A nanobody against a DUF6922 protein, round by round

The starting design is a 121-residue nanobody whose three binding loops, CDR1 to CDR3, rest on a largely helical face of a DUF6922 domain-containing protein from Bacteroidota.

Target sequence: MGHKEKPVFEKRIFWDVHFENLDYDAKAKFVIERVFERGDVPDIRNCRRYYGDEKISEVLLNAKFLPETRMYFAAAVIDKPITEFRCYKLRQSNPELFPY

Starting design: QLQLVETGGGLVKPGGSLRLSCVVSGFSIDFLILAWVRQAPGKELEWVSSILPFDGRIYYEDSVKGRFTISTDNAKNTLYLQMSSLKPEDTAVYYCARAVKVPGGLLFDHWGQGTQVTVSS

Modelled complex:
Amino acid sequence: MGHKEKPVFEKRIFWDVHFENLDYDAKAKFVIERVFERGDVPDIRNCRRYYGDEKISEVLLNAKFLPETRMYFAAAVIDKPITEFRCYKLRQSNPELFPY
Amino acid sequence: QLQLVETGGGLVKPGGSLRLSCVVSGFSIDFLILAWVRQAPGKELEWVSSILPFDGRIYYEDSVKGRFTISTDNAKNTLYLQMSSLKPEDTAVYYCARAVKVPGGLLFDHWGQGTQVTVSS
């Protein structure tokens, strides 16, 4: 059984880290959240291919923050109601902290 | 921020065709669930068709299947509804809407102003 090839993402998504040294397995939570926050469709497709839908669903449902439109997009992609998302619940409880 | 503007409505005879357009501004339609929803005179709102972001899965209300086609042009950030074989029962104000996934279905939380479609002899 061979290892998965590393995913291909736009470097601009990971502006705040050393992109060439990014450990996609050790930092899976960070990568998935950032790709859904800032990636384009190809980045998201590659993310799903690499991590699988189960892992992505686990990460996204527990994310503390996604921009509002990205939160709704994530709900469509992983096929979960918006009410299951931690970030949605946090917004409902603290609307003044999430202007976007 | 998110704005939806419908155009393309009009008067058409039964059996005719129209194409509705919805120009979306503020956000890329690549990341939105978009829908067409209509309201006939004196009737409740009726969902017509939806398109999901990313994989582009499309859904239609049963009475319009085979006659209506929802589509997008991502370069123009525009949603379309191609209507053919129009019937008097299709007479309604047609709205473009953004949806969010909730328990039990979709909630429409942003709407355009609507465009009138009238099908009569």

Every structure and binding outcome here is computed rather than measured. Numbering runs sequentially along each chain, without an antibody scheme, and substitutions are always in the binder.

In CDR1, Phe27, Asp30 and Ile33 touch target Thr69, Val41 and Ala76 respectively, while Phe31 lies against target Arg70 and Phe73. In CDR2, Pro53 meets target Phe73 and Ala76, and Phe54 nestles among target Val41, Ile44, Arg45, Arg48, Phe73 and Val77.

In CDR3, Arg98 and Val100 lean on target Tyr72, and Pro103 on target Pro81 and Thr83. Binder Lys101 touches target Ala75 and Lys80, forms a salt bridge with Asp79 and shares a backbone hydrogen bond with Ile82. Each round alters the best design so far, called the working design.

What do F31D and F54E do to binding in round 1?

Prediction: They weaken it. The variant cannot be placed reliably on the target. Both original rings touch target Phe73, and carboxylates are probably costly to bury on such a hydrophobic surface. The starting design stays.

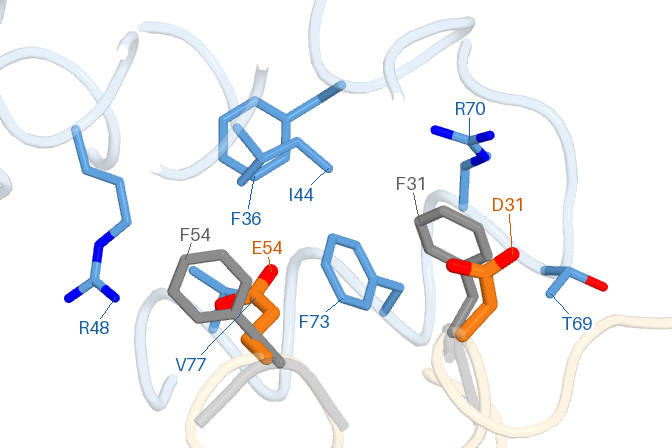
F54E and F31D overlaid on the earlier pose near target Arg48, Arg70 and Phe73, with old side chains gray, new ones orange and target residues blue. Only one of the repeated predictions is pictured each time, with dashes for its possible hydrogen bonds; the text goes by what most predictions agree on, which may be fewer bonds.

Do F31M and F54W, in round 2, make the association less stable?

Prediction: Yes, it becomes less stable, and no clear binding geometry emerges. Both replacements are hydrophobic, which suggests that the surface around target Phe73 selects for shape too. Neither is kept.

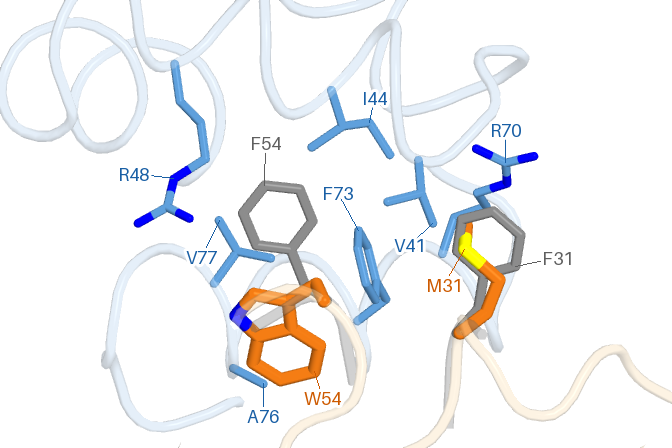
F54W and F31M near target Ile44, Arg70 and Phe73.

Would you expect round 3's P53A, K101P and P103I to loosen the binder's hold?

Prediction: No, they tighten it, and all three enter the working design. Binder Ala53 has no steady contact, but Leu52 now reaches target Phe73, and Phe31 adds target Asp40 and Ile44. Binder Pro101 gives up the salt bridge, rests on target Ala75 and Ala76, and keeps the backbone bond. Binder Ile103 retains only target Pro81. This round alone cannot apportion the credit.

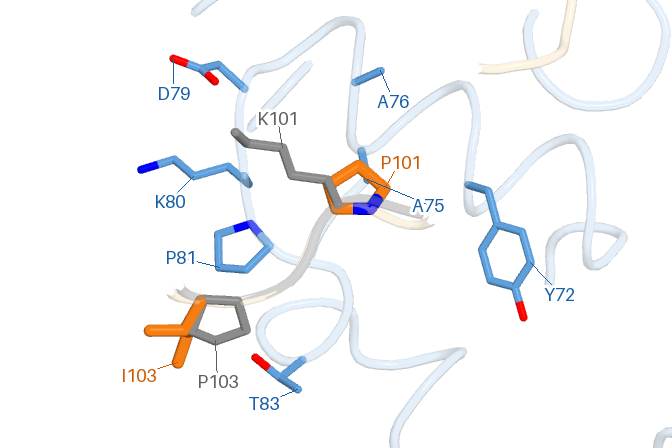
K101P and P103I beside target Ala75, Asp79 and Pro81.

Do L52F and R57K make a better or a worse binder in round 4?

Prediction: A far worse one, with no dependable placement. In the working design, Leu52 touches target Phe73 and Ala76, and Arg57 hydrogen-bonds to that alanine's backbone. A ring may crowd the site, or lysine may fail to reproduce arginine's bond.

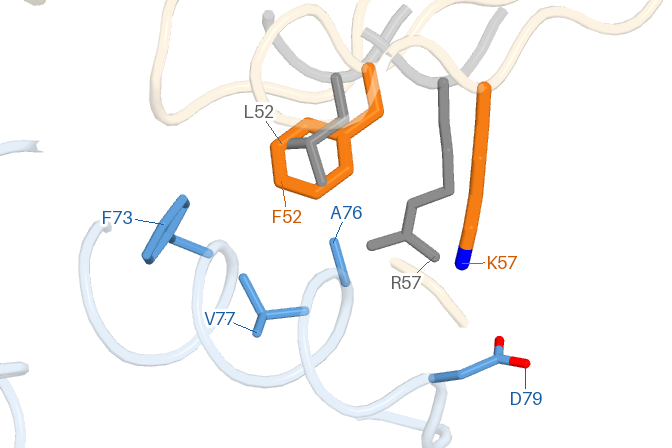
L52F and R57K near target Phe73, Ala76 and Val77.

In round 5, what do F31W and L52M do to binding?

Prediction: They weaken it greatly, leaving the new contacts uncertain. Binder Phe31 and Leu52 both press on target Phe73, so a bulkier ring or a more flexible chain could disturb their shared fit.

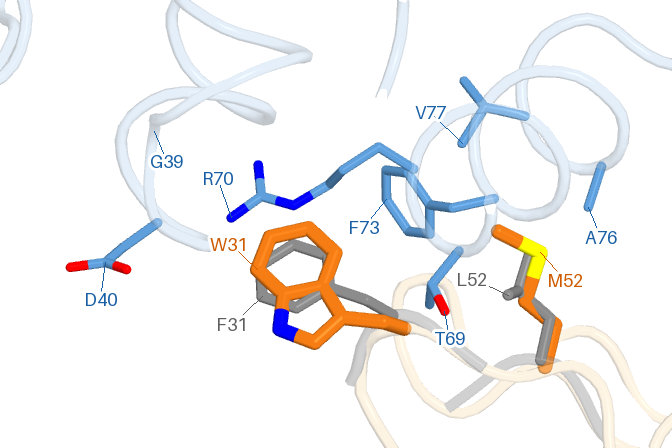
F31W and L52M near target Asp40, Arg70 and Phe73.

Does round 6, with P101K and I103P, destabilize the association?

Prediction: No, stability is about the same, and the working design stands. Binder Lys101 regains the salt bridge to target Asp79, and Pro103 regains target Thr83. Binder Arg57 adds a bond to the backbone of target Val77, while Arg98 loses a salt bridge to target Glu68 and a hydrogen bond to Thr69. These may cancel. The variant differs from the start only by P53A, hinting that alanine contributes in round 3.

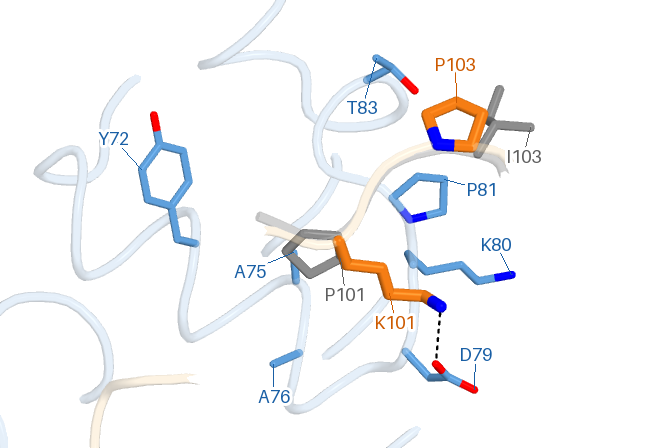
P101K and I103P beside target Asp79, Pro81 and Thr83.

Would you expect P101K alone to loosen the hold in round 7?

Prediction: Yes, it loosens, so proline stays. Lysine trades target Ala75 and Ala76 for Asp79 and Lys80, and binder Arg98 again loses its polar links. Target Arg48 gains a salt bridge with binder Asp55 but also faces the like charge of binder Arg57. New salt bridges do not guarantee a gain. Comparison with round 6 suggests that Pro103 suits a Lys101 loop better than Ile103 does.

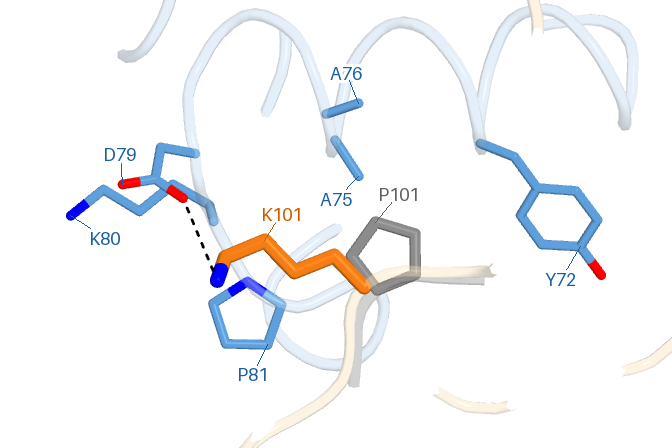
P101K beside target Ala75, Ala76, Asp79 and Lys80.

Is the binder better or worse with round 8's F27R, D30P and P101Y?

Prediction: Far worse, and its position is unresolved. The original residues touch target Thr69, Val41, Ala75 and Ala76. Added charge, a constrained CDR1 backbone or a large ring against those alanines could each be responsible.

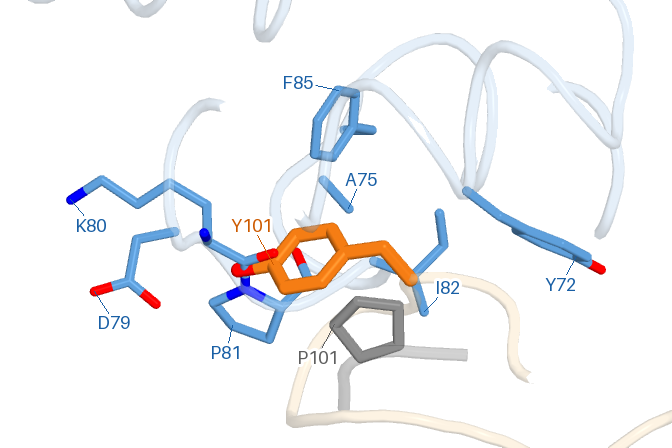
P101Y overlaid on the earlier pose near target Tyr72, Ala75 and Ile82.

What do F31I, R57D and R98H do to binding in round 9?

Prediction: They weaken it sharply, and no trustworthy complex results. The binder loses a ring against target Phe73, along with the arginines that bond to target Ala76, Glu68 and Thr69. The effects cannot be separated.

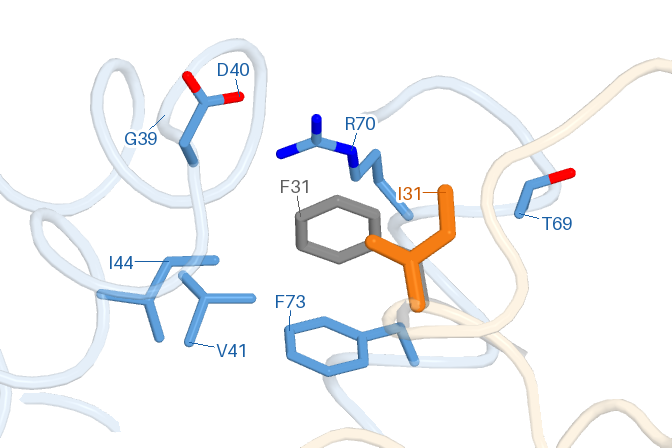
F31I overlaid on the earlier pose near target Ile44, Arg70 and Phe73.

Does F31M by itself make the association less stable in round 10?

Prediction: Yes, much less stable, with no settled arrangement. Binder Phe31 sits among target Asp40, Ile44, Arg70 and Phe73. Methionine preserves hydrophobicity, so this isolated loss suggests that the flat, rigid ring matters.

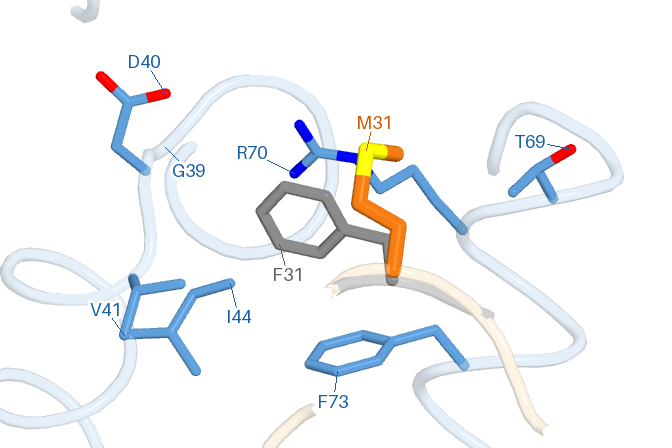
F31M overlaid on the earlier pose near target Asp40, Arg70 and Phe73.

Would you expect V100I, in round 11, to loosen the hold?

Prediction: No, it tightens it, and Ile100 joins the working design. Like valine, it touches target Tyr72 and Ile82. Its extra carbon plausibly fills the space between them more fully, outweighing the lost hydrogen bond from binder Arg98 to target Thr69.

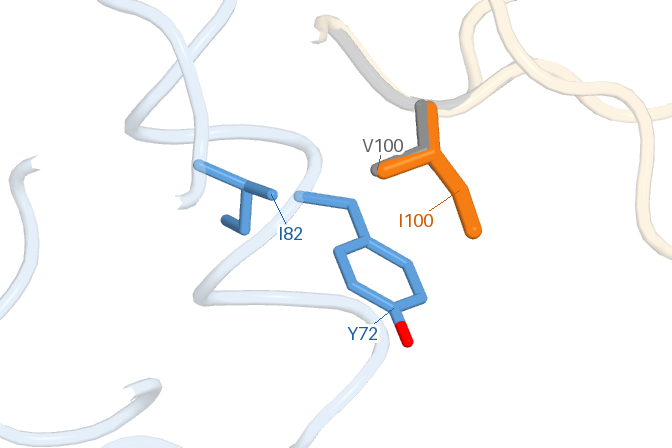
V100I beside target Tyr72 and Ile82.

Do A53P and I103P make a better or a worse binder in round 12?

Prediction: A better one, and both starting prolines are carried forward. Binder Pro53 again meets target Phe73 and Ala76, and Pro103 adds target Thr83 to Pro81. Binder Phe31 lets go of target Ile44, and Leu52 of target Phe73. The restored contacts or stiffer loops may help, though neither proline is tested alone.

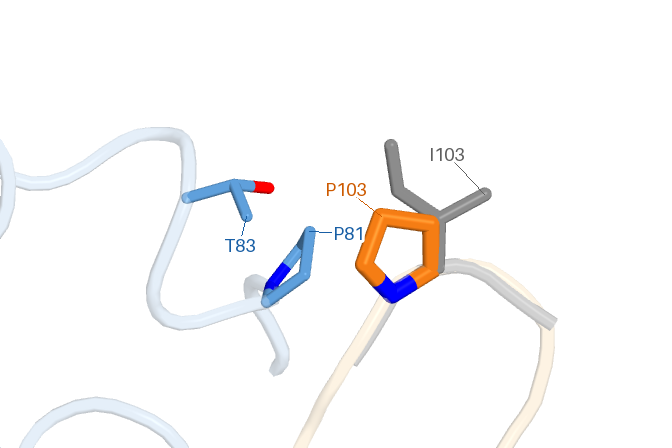
I103P beside target Pro81 and Thr83.

What does D30N do to binding in round 13?

Prediction: It weakens it greatly, and the working design is unchanged. Asparagine has aspartate's size without its charge, and both touch target Val41. The contacts do not explain the loss.

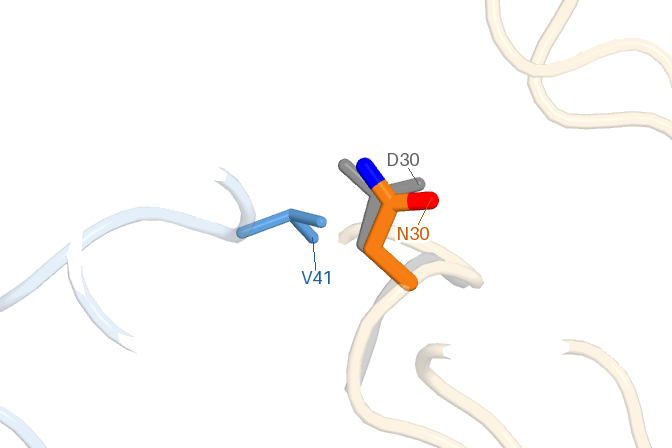
D30N beside target Val41.

In round 14, do F31D and I100V make the association less stable?

Prediction: Yes, far less stable, and the binder finds no definite seat. Valine undoes the substitution favored in round 11, while aspartate replaces a ring with a negative charge near target Asp40. Both probably contribute.

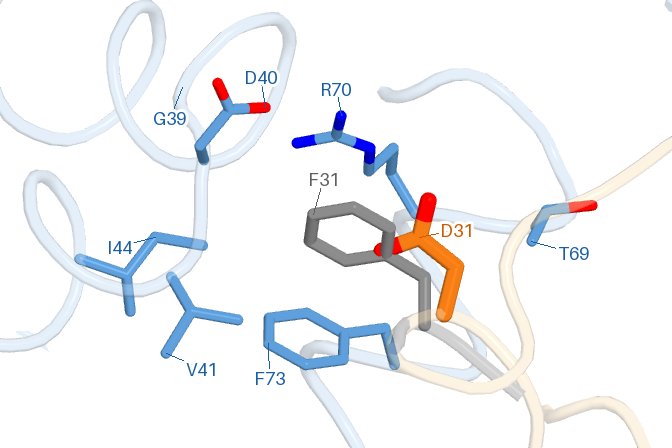
F31D overlaid on the earlier pose near target Asp40, Arg70 and Phe73.

Would you expect round 15's P101I to loosen the hold?

Prediction: Yes, severely, and the new contacts cannot be read. Binder Pro101 touches target Ala75 and shares a backbone bond with target Ile82. A branched side chain may fit poorly here or distort the backbone, whereas proline and lysine both preserve that bond.

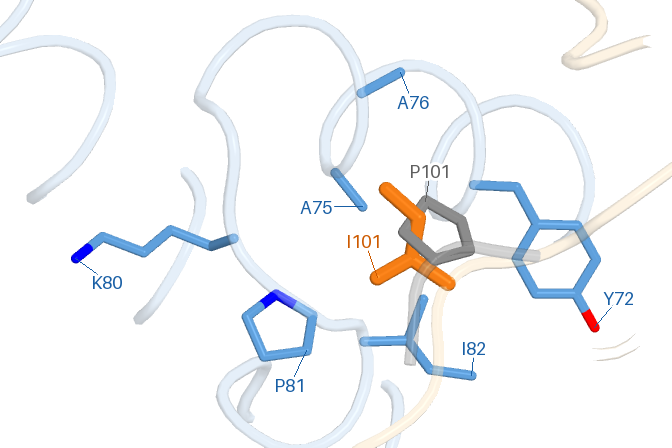
P101I overlaid on the earlier pose near target Ala75 and Ile82.

Is the binder better or worse with L32G, I33P and L52D in round 16?

Prediction: Far worse, without a credible bound structure. Binder Ile33 rests on target Ala76, while Leu32 and Leu52 only graze target Thr69 and Ala76 respectively. Glycine and proline may reshape CDR1, and aspartate brings charge to a nonpolar patch.

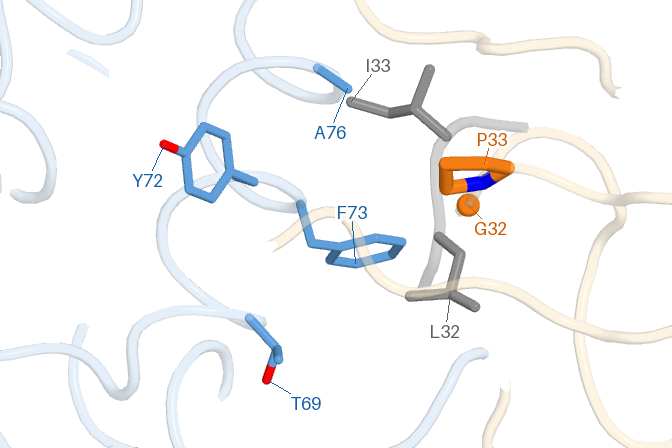
I33P and L32G near target Thr69, Phe73 and Ala76.

What do F27M, R98M and I100D do to binding in round 17?

Prediction: They weaken it drastically, leaving the docking in doubt. Aspartate seems ill suited to the space between target Tyr72 and Ile82, but the methionines also replace residues touching target Thr69 and Tyr72, so the cause remains open.

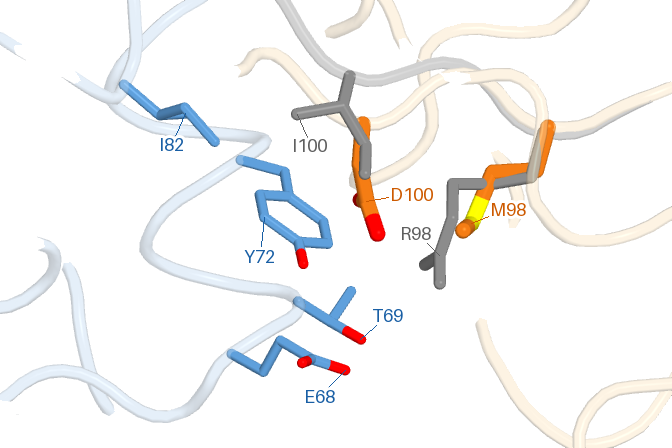
I100D and R98M overlaid on the earlier pose near target Tyr72 and Ile82.

Do round 18's F31W and F54Y destabilize the association?

Prediction: Yes, greatly, and no reliable fit appears. Both positions stay aromatic, but the surface around target Phe73 may lack room for tryptophan's second ring or a partner for tyrosine's hydroxyl.

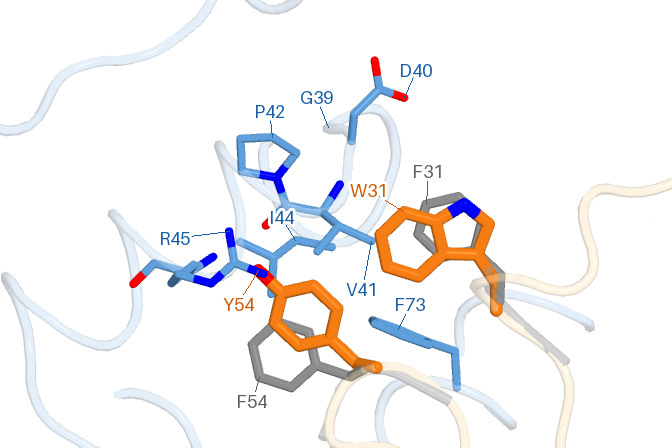
F54Y and F31W overlaid on the earlier pose near target Val41, Ile44 and Phe73.

Would you expect D30N with I33L to loosen the hold in round 19?

Prediction: No, they tighten it, and both are kept. The positions still touch target Val41 and Ala76 respectively, but their neighbors shift. Binder Phe31 regains target Ile44, Leu52 reaches target Val77, and Asp55 forms a salt bridge with target Arg48, while binder Pro53 loses its contacts. Since D30N alone fares so poorly, I33L makes the difference here, perhaps by reseating the loops. Leucine is untested with Asp30.

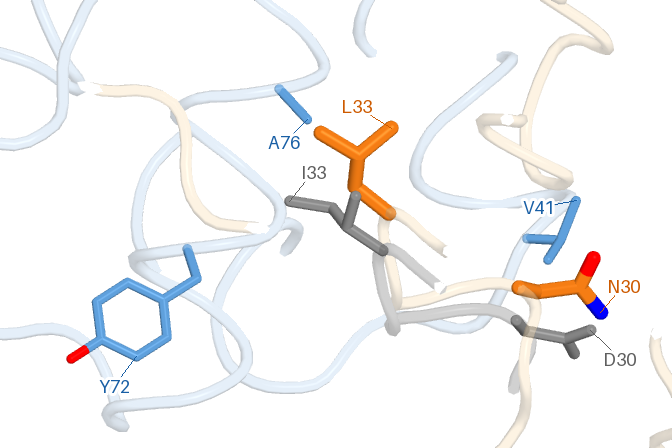
D30N and I33L near target Val41, Tyr72 and Ala76.

This working design is the best of the series: QLQLVETGGGLVKPGGSLRLSCVVSGFSINFLLLAWVRQAPGKELEWVSSILPFDGRIYYEDSVKGRFTISTDNAKNTLYLQMSSLKPEDTAVYYCARAIPVPGGLLFDHWGQGTQVTVSS

It differs from the start by D30N, I33L, V100I and K101P, has a confidently modelled interface, and is predicted to bind far better.

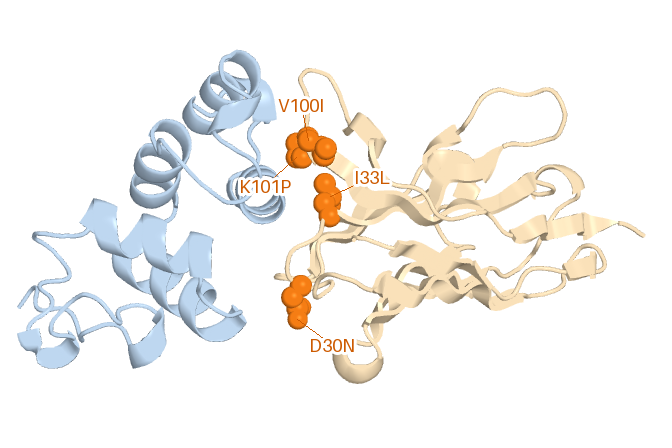
The final complex, with the target pale blue, the binder pale orange and side chains that differ from the start as orange spheres.

The predictions favor phenylalanine at binder positions 31 and 54, against the hydrophobic patch around target Ile44 and Phe73. Every variant replacing Phe31 fares worse. The case for Phe54 rests more on its broad contacts, since it never changes alone. Around these rings, the favored binder sets Phe27 on target Thr69, Leu33 and Leu52 on target Ala76, Asp55 beside target Arg48, and Arg57 against the target backbone. Asn30 is supported only together with Leu33.

In CDR3, the predictions favor Arg98 and a hydrophobic Ile100 on target Tyr72, a compact Pro101 preserving the backbone bond to target Ile82, and Pro103 on target Pro81 and Thr83. They argue against acidic residues on the hydrophobic patches, larger rings or flexible chains in place of the central phenylalanines, isoleucine at position 101, and trading close nonpolar contact for a salt bridge.